Researcher: The target is a C2H2-type domain-containing protein from Pseudonocardiaceae.

Target sequence: MTRKHVIVPPFRDLDPELELAERLLAQGNPWLDGVVAALPDEPAAADRLNRILAGTGAAPRLRRAGNGWRVVHVTSWPGCGDLVAGASGLAGLVAYGGWRRLKRCAVCAQAFCDRTSGCSRRWCSGHRPHAEPGTSGVH

Starting minibinder: SKMEEILEIAKDVYPEIKGESKNEEEAFQAFLMYTMTAFDKRGIDPTRSEWEEARKEFQELWDKKQ

The predicted pose of the binder on its target:
């Protein structure tokens, strides 16, 4: 049976944390890359994400998101601020069922988050072998 | 005990990090990397408070190197 609909997480409400996670993944951050590397084993990926949150001293805080609120994670521990914020972004994504959005580029294997409504993207922003209407990029 | 093993690992990573790191932020990033690897290899999953004790042990060593 072919599924007709894909859940679209509220990406704007997950930013800026999700944007930071994407940046860290693009830079080859080994801890966040390790979360994606465990997929499609979602329990294992979640375990790796939880280990990052524990090891960075992450604590929950409320943040305004759109017309509502979301729980994010922050830390006061040295050296961990960006990693905690990025991990909080991934945690938010997967809480909305977004594990399928974490993918490897078909060309370079860079981990990225697919924000398309159909969850159909196969390449990172820099590796589109053929131009699609409205966008293009090169690595 | 679990806690004793965690603290020994935290101490064991210090000499290499001391020689490699130029500042506290680099040192604690390396501490996280080395200890997560060591804990994973040994099947150790520290709680938040156990992590906190490990970082305190490392912080004390880092502060004393001066």
């Amino acid at each position: 049976m072919t599924r007709k609909h894909v859940i679209v997480p509220p990406f704007r409400d997950l930013d800026p944390e999700l944007e930071l996670a994407e940046r860290l993944l693009a830079q080859g951050n080994p801890w966040l890359d390790g979360v994606v590397a465990a997929l499609p084993d979602e329990p294992a990926a979640a375990d790796r994400l939880n280990r990052i949150l524990a090891g960075t001293g992450a604590a929950p805080r409320l943040r305004r998101a759109g017309n509502g609120w979301r729980v994010v994670h922050v830390t006061s521990w040295p050296g961990c601020g960006d990693l905690v914020a990025g991990a909080s972004g991934l945690a938010g994504l997967v809480a909305y069922g977004g594990w399928r959005r974490l993918k490897r580029c078909a060309v370079c294997a860079q981990a990225f988050c697919d924000r398309t409504s159909g969850c159909s993207r196969r390449w990172c922003s820099g590796h589109r072998p053929h131009a699609e209407p409205g966008t293009s990029g090169v690595h | 005990s679990k806690m004793e093993e965690i603290l020994e690992i935290a101490k064991d990573v210090y000499p290499e990090i001391k020689g490699e790191s130029k500042n506290e932020e680099e040192a604690f990033q390396a501490f996280l990397m080395y200890t997560m690897t060591a804990f994973d290899k040994r099947g150790i999953d520290p709680t938040r408070s156990e992590w906190e004790e490990a970082r305190k042990e490392f912080q004390e060593l880092w502060d004393k190197k001066q």

Modeller: However plausible, the structures and binding effects here are predictions, not measurements.

Researcher: What does Met36Trp/Glu52Met do to the binder?

Modeller: It ranks far lower than the start. On helix 2, Met36 lies against the target's Trp31, Arg51 and Ile52, while Glu52 on helix 3 meets target Trp77. The variant has no reliable placement. Tryptophan may be too bulky, but either substitution could be responsible.

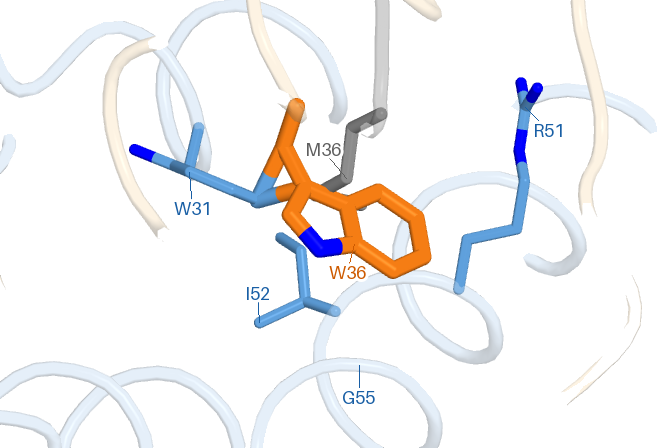
Met36Trp, with the old side chain gray, the new one orange, and target Trp31, Arg51, Ile52 and Gly55 blue. Only one of the repeated predictions is pictured each time, with dashes for its possible hydrogen bonds; the text goes by what most predictions agree on, which may be fewer bonds.

Researcher: And Arg55Trp, on helix 3?

Modeller: That is far inferior by the score. Arginine rests on target Trp77 and hydrogen-bonds to the backbone of neighbouring Pro78. With tryptophan the pose is uncertain, perhaps because a rigid ring lacks arginine's flexible, polar reach.

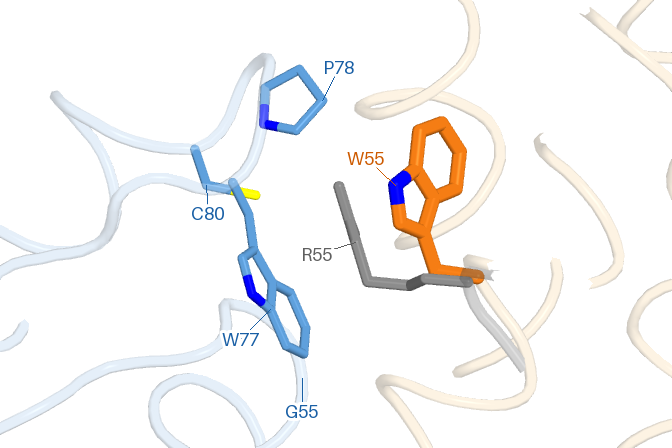
Arg55Trp, overlaid on the earlier pose, with target Gly55, Trp77, Pro78 and Cys80.

Researcher: What about Gln29Trp, on helix 2?

Modeller: It too ranks far lower. Glutamine fits against target Gly79 and hydrogen-bonds to its backbone. Tryptophan leaves no dependable pose, and probably cannot reproduce that close polar fit.

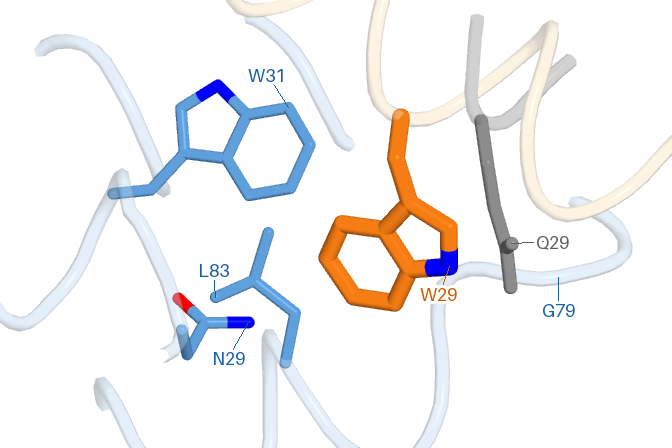
Gln29Trp beside target Asn29, Trp31, Gly79 and Leu83.

Researcher: Next door, Phe28His?

Modeller: This variant ranks higher and becomes the working design. Phenylalanine touches target Pro78, whereas histidine also meets Trp77. A smaller, polar ring may suit this target loop better.

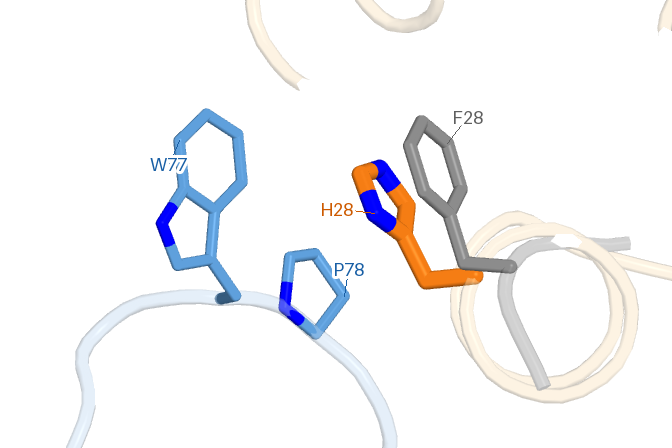
Phe28His with target Trp77 and Pro78.

Researcher: Suppose we add Leu32Phe/Glu52Asp.

Modeller: The pair is superior by the score, and both carry forward. On helix 2, Phe32 keeps leucine's contacts with target Trp31 and Gly55 and extends to Thr56 and Leu83. Binder Arg48 also gains target Ala54, while position 52 only grazes target Trp77 before and after. Fuller hydrophobic packing is a likely explanation, though the pair leaves the credit unresolved.

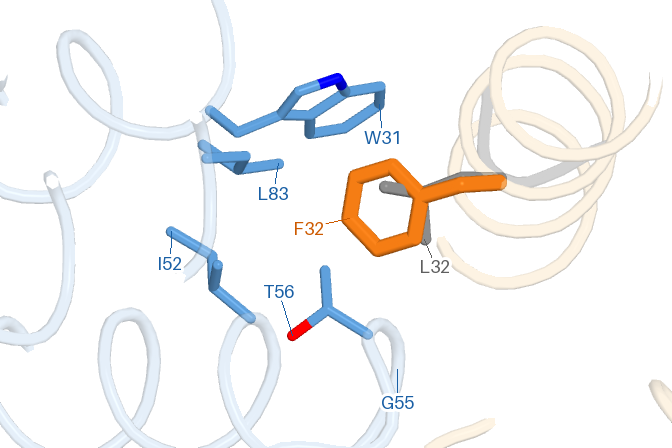
Leu32Phe among target Trp31, Ile52, Gly55, Thr56 and Leu83.

Researcher: How does Gln29Phe/Trp51Val fare?

Modeller: It ranks far lower than the working design and cannot be placed with confidence. Phenylalanine lacks the amide that bonds to target Gly79, and valine is much smaller than Trp51, which covers target Ala54 and Gly55 from helix 3. Either loss could matter.

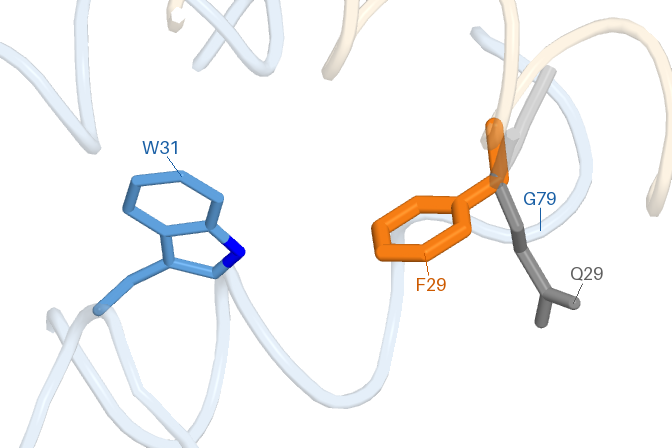
Gln29Phe, superimposed on the earlier pose, with target Trp31 and Gly79.

Researcher: And Glu25Thr/Phe32Arg, both on helix 2?

Modeller: Far inferior by the score, with a changed pose. Threonine keeps glutamate's contact with target Gly79 but loses Pro78. Arginine bonds to the backbone of target Gly55 and touches Trp77, giving up Trp31, Thr56 and Leu83. A charge probably suits that largely nonpolar patch poorly, although its effect is not isolated.

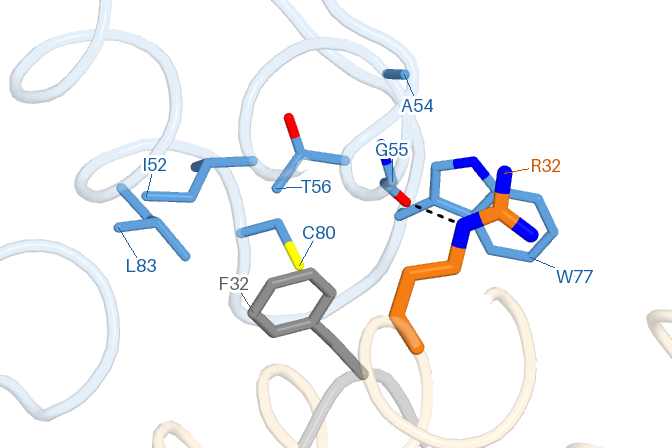
Phe32Arg with target residues including Gly55, Thr56, Trp77 and Leu83.

Researcher: What does Glu25Asp do alone?

Modeller: It ranks far lower. The shorter acid retains target Gly79 but no longer reaches Pro78. Elsewhere, binder Asp45 loses target Arg51, and binder Arg48 loses target Ala54. The cost may reflect this wider loosening more than the side chain itself.

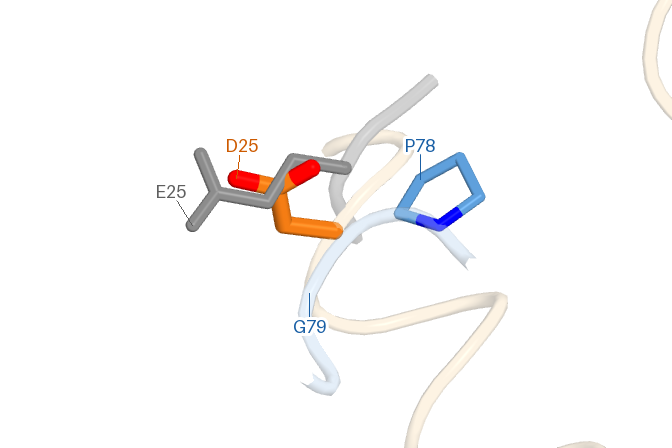
Glu25Asp beside target Pro78 and Gly79.

Researcher: Then Gln29Asn/Phe32Leu?

Modeller: By the score, it is inferior. Asparagine preserves the hydrogen bond to target Gly79 but not the packing, and leucine gives up target Thr56 and Leu83. Binder Asp45 again parts from target Arg51. The smaller side chains seem to fill the interface less well.

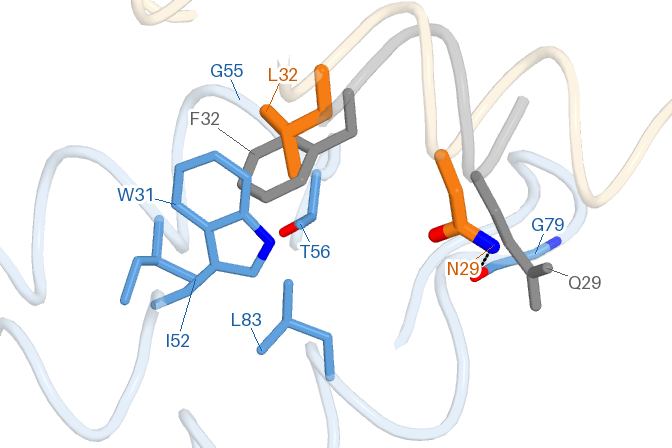
Gln29Asn/Phe32Leu with target Trp31, Ile52, Gly55, Thr56, Gly79 and Leu83.

Researcher: Further along helix 2, Met33Ser/Thr37Gln?

Modeller: That ranks higher, so both substitutions join the working design. Methionine leans on target Trp31, whereas serine hardly reaches it, and position 37 only brushes that ring in either form. These contacts don't explain the gain.

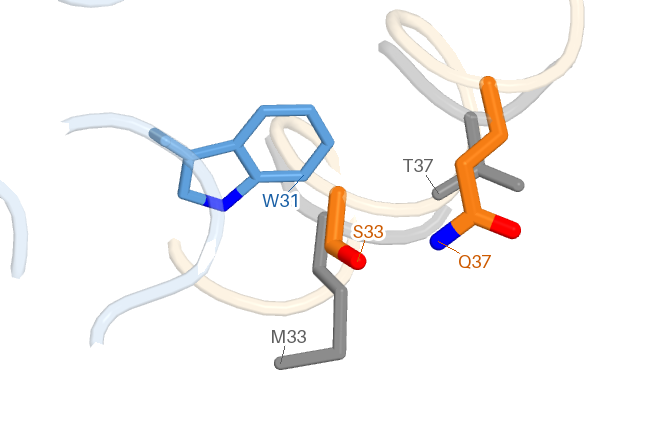
Met33Ser/Thr37Gln near target Trp31.

Researcher: What happens with Arg48Met/Arg55Met, on helix 3?

Modeller: The variant is far inferior by the score. Arg48 lies against target Ala54 and Gly57 and bonds to the backbone of Gly57 and Ala58. Arg55 now bonds to the backbone of target Gly55 while resting on Trp77. Methionine is long and flexible, but its side chain cannot donate hydrogen bonds, which may be why no clear pose emerges.

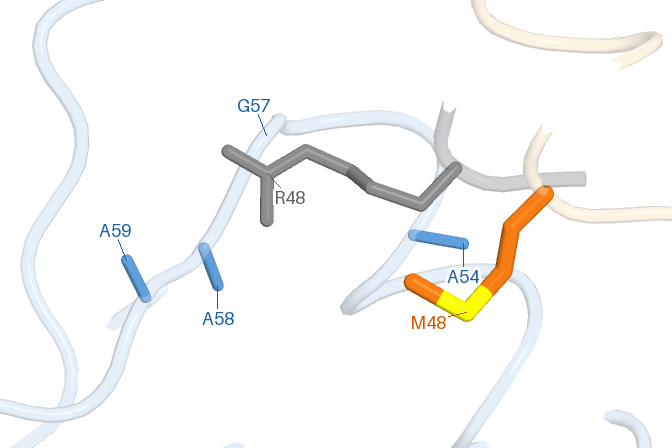
Arg48Met with target Ala54, Gly57, Ala58 and Ala59.

Researcher: And Glu60Asp, later in that helix?

Modeller: It ranks about level, and the working design keeps Glu60. Neither acid makes lasting contact with the target, so length probably matters little here.

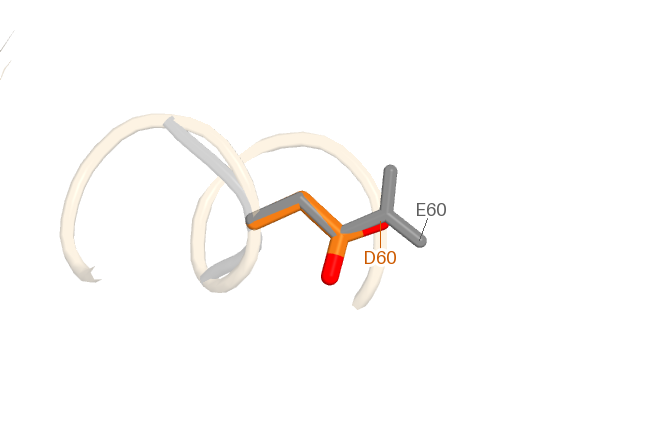
Glu60Asp, with no target residue near enough to draw.

Researcher: How about Arg55Val?

Modeller: That ranks far lower, and its placement is unreliable. Short, branched valine cannot supply arginine's hydrogen bond to target Gly55 and probably falls short of Trp77. Together with the tryptophan variant, this suggests that hydrophobicity cannot stand in for arginine.

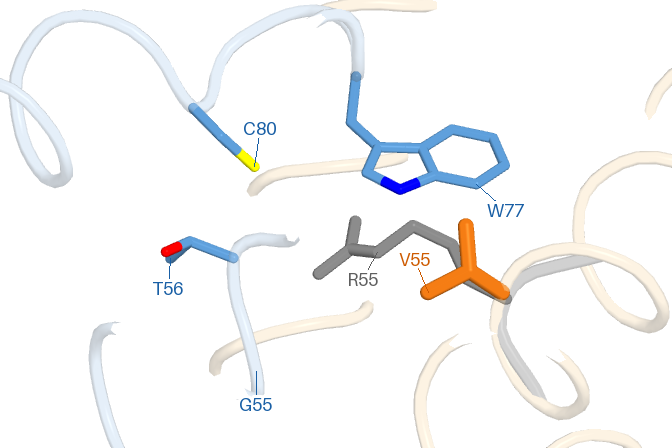
Arg55Val, laid onto the earlier pose, with target Gly55, Thr56, Trp77 and Cys80.

Researcher: Back on helix 2, Gln29Met/Asp40Gly?

Modeller: It is inferior by the score. Methionine trades the hydrogen bond to target Gly79 for packing against Cys80 and Leu83, and glycine removes a salt bridge to target Arg51. Binder Ser33 settles against target Trp31, but binder Asp45 comes near the like-charged target Asp47. The new packing apparently fails to offset the polar costs.

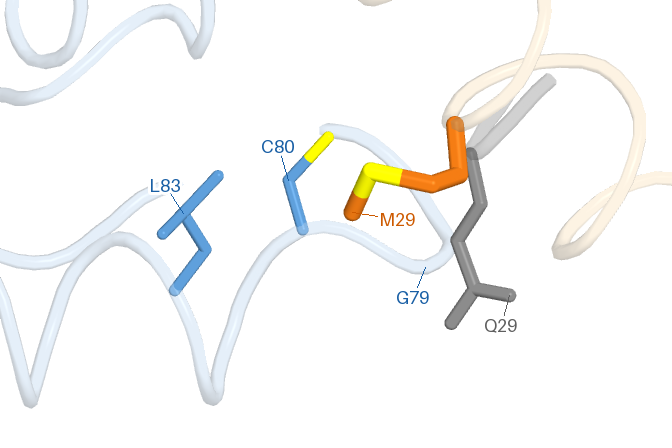
Gln29Met beside target Gly79, Cys80 and Leu83.

Researcher: What does Glu25Asp do in the present working design?

Modeller: This time it ranks about the same, and Glu25 stays. Aspartate keeps both target Pro78 and Gly79 and adds a hydrogen bond to the latter's backbone. Its effect seems to depend on context, since the binder now carries Ser33 and Gln37.

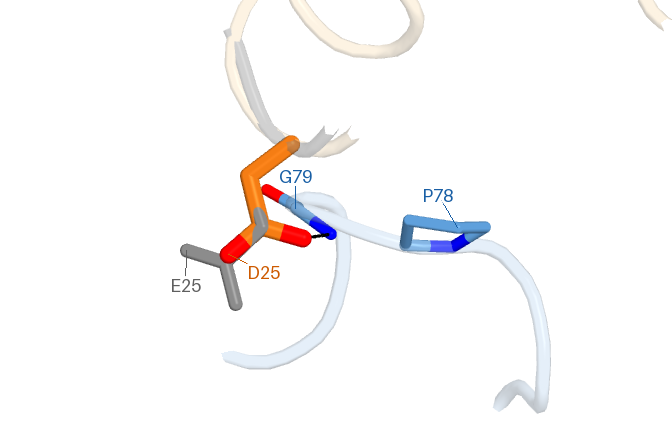
Glu25Asp with target Pro78 and Gly79.

Researcher: And Phe32Ile/Arg55Ala?

Modeller: Far inferior by the score, with no trustworthy pose. Isoleucine replaces a ring that now spans target Trp31, Ile52, Gly55, Thr56 and Leu83. Alanine removes the side chain that bonds to target Gly55 and lies on Trp77. Earlier variants suggest that losing Arg55 could suffice, but both may contribute.

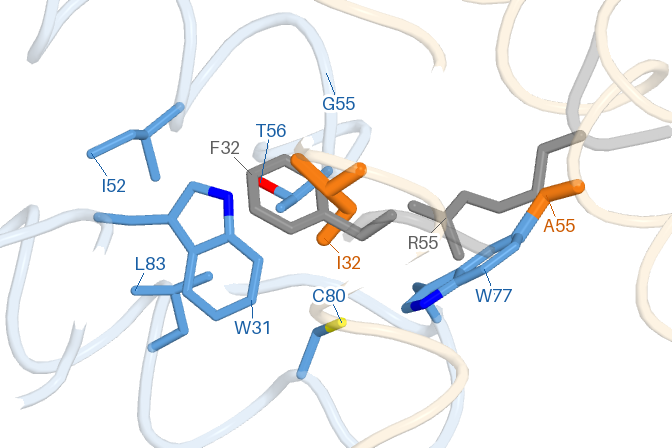
Phe32Ile/Arg55Ala with target residues including Trp31, Gly55, Trp77 and Leu83.

Researcher: What about Asp52Pro?

Modeller: It ranks far lower. Aspartate only skims target Gly57 and Trp77, yet proline leaves the pose in doubt. Proline lacks the backbone hydrogen that helices use for bonding, so it may distort helix 3, which carries binder Arg48, Trp51 and Arg55.

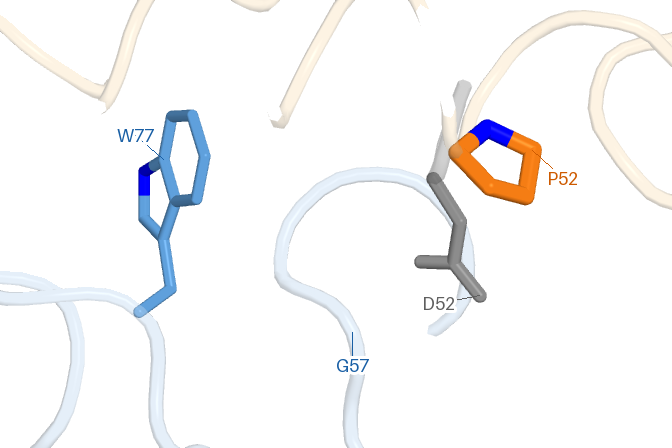
Asp52Pro near target Gly57 and Trp77.

Researcher: Which design is best overall?

Modeller: The one carrying Phe28His/Leu32Phe/Met33Ser/Thr37Gln/Glu52Asp. It ranks far higher than the start, and its interface is predicted with confidence.

Final sequence: SKMEEILEIAKDVYPEIKGESKNEEEAHQAFFSYTMQAFDKRGIDPTRSEWDEARKEFQELWDKKQ

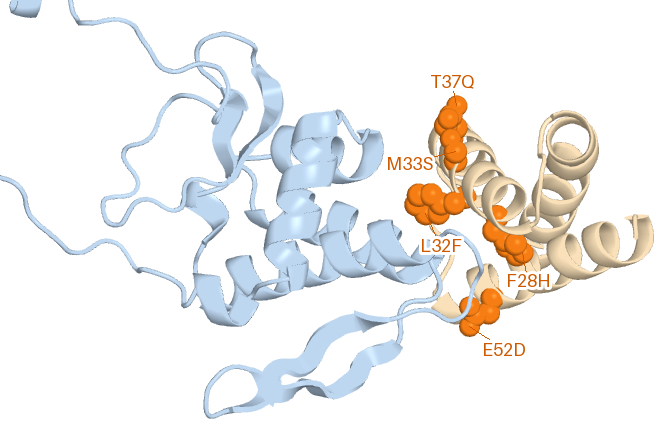
The final complex, with the target pale blue, the binder pale orange and the substituted side chains as orange spheres.

Researcher: So what does this target want from a binder?

Modeller: The predictions favor a nonpolar centre bordered by hydrogen bonds to the target's backbone. On helix 2, that means a broad aromatic Phe32 and a flexible Met36 against the patch around target Trp31. His28's compact ring, Gln29's amide and the side chains of Glu24 and Glu25 meet the target loop from Trp77 to Gly79. The acidic Asp40 and, in the following loop, Asp45 pair with target Arg51.

On helix 3, they favor Trp51's large ring over target Ala54 and Gly55, flanked by the long hydrogen-bond donors Arg48 and Arg55. Of these, only Arg55 is supported by single substitutions. Polar Ser33 and Gln37 on helix 2 are favored together, for unclear reasons.

They argue against replacing binder Arg55, putting an aromatic ring at 29 or placing proline at 52. Less certainly, because the evidence comes from paired substitutions, avoid a charged or smaller residue at 32, extra bulk at 36, and the loss of Asp40, Arg48 or Trp51.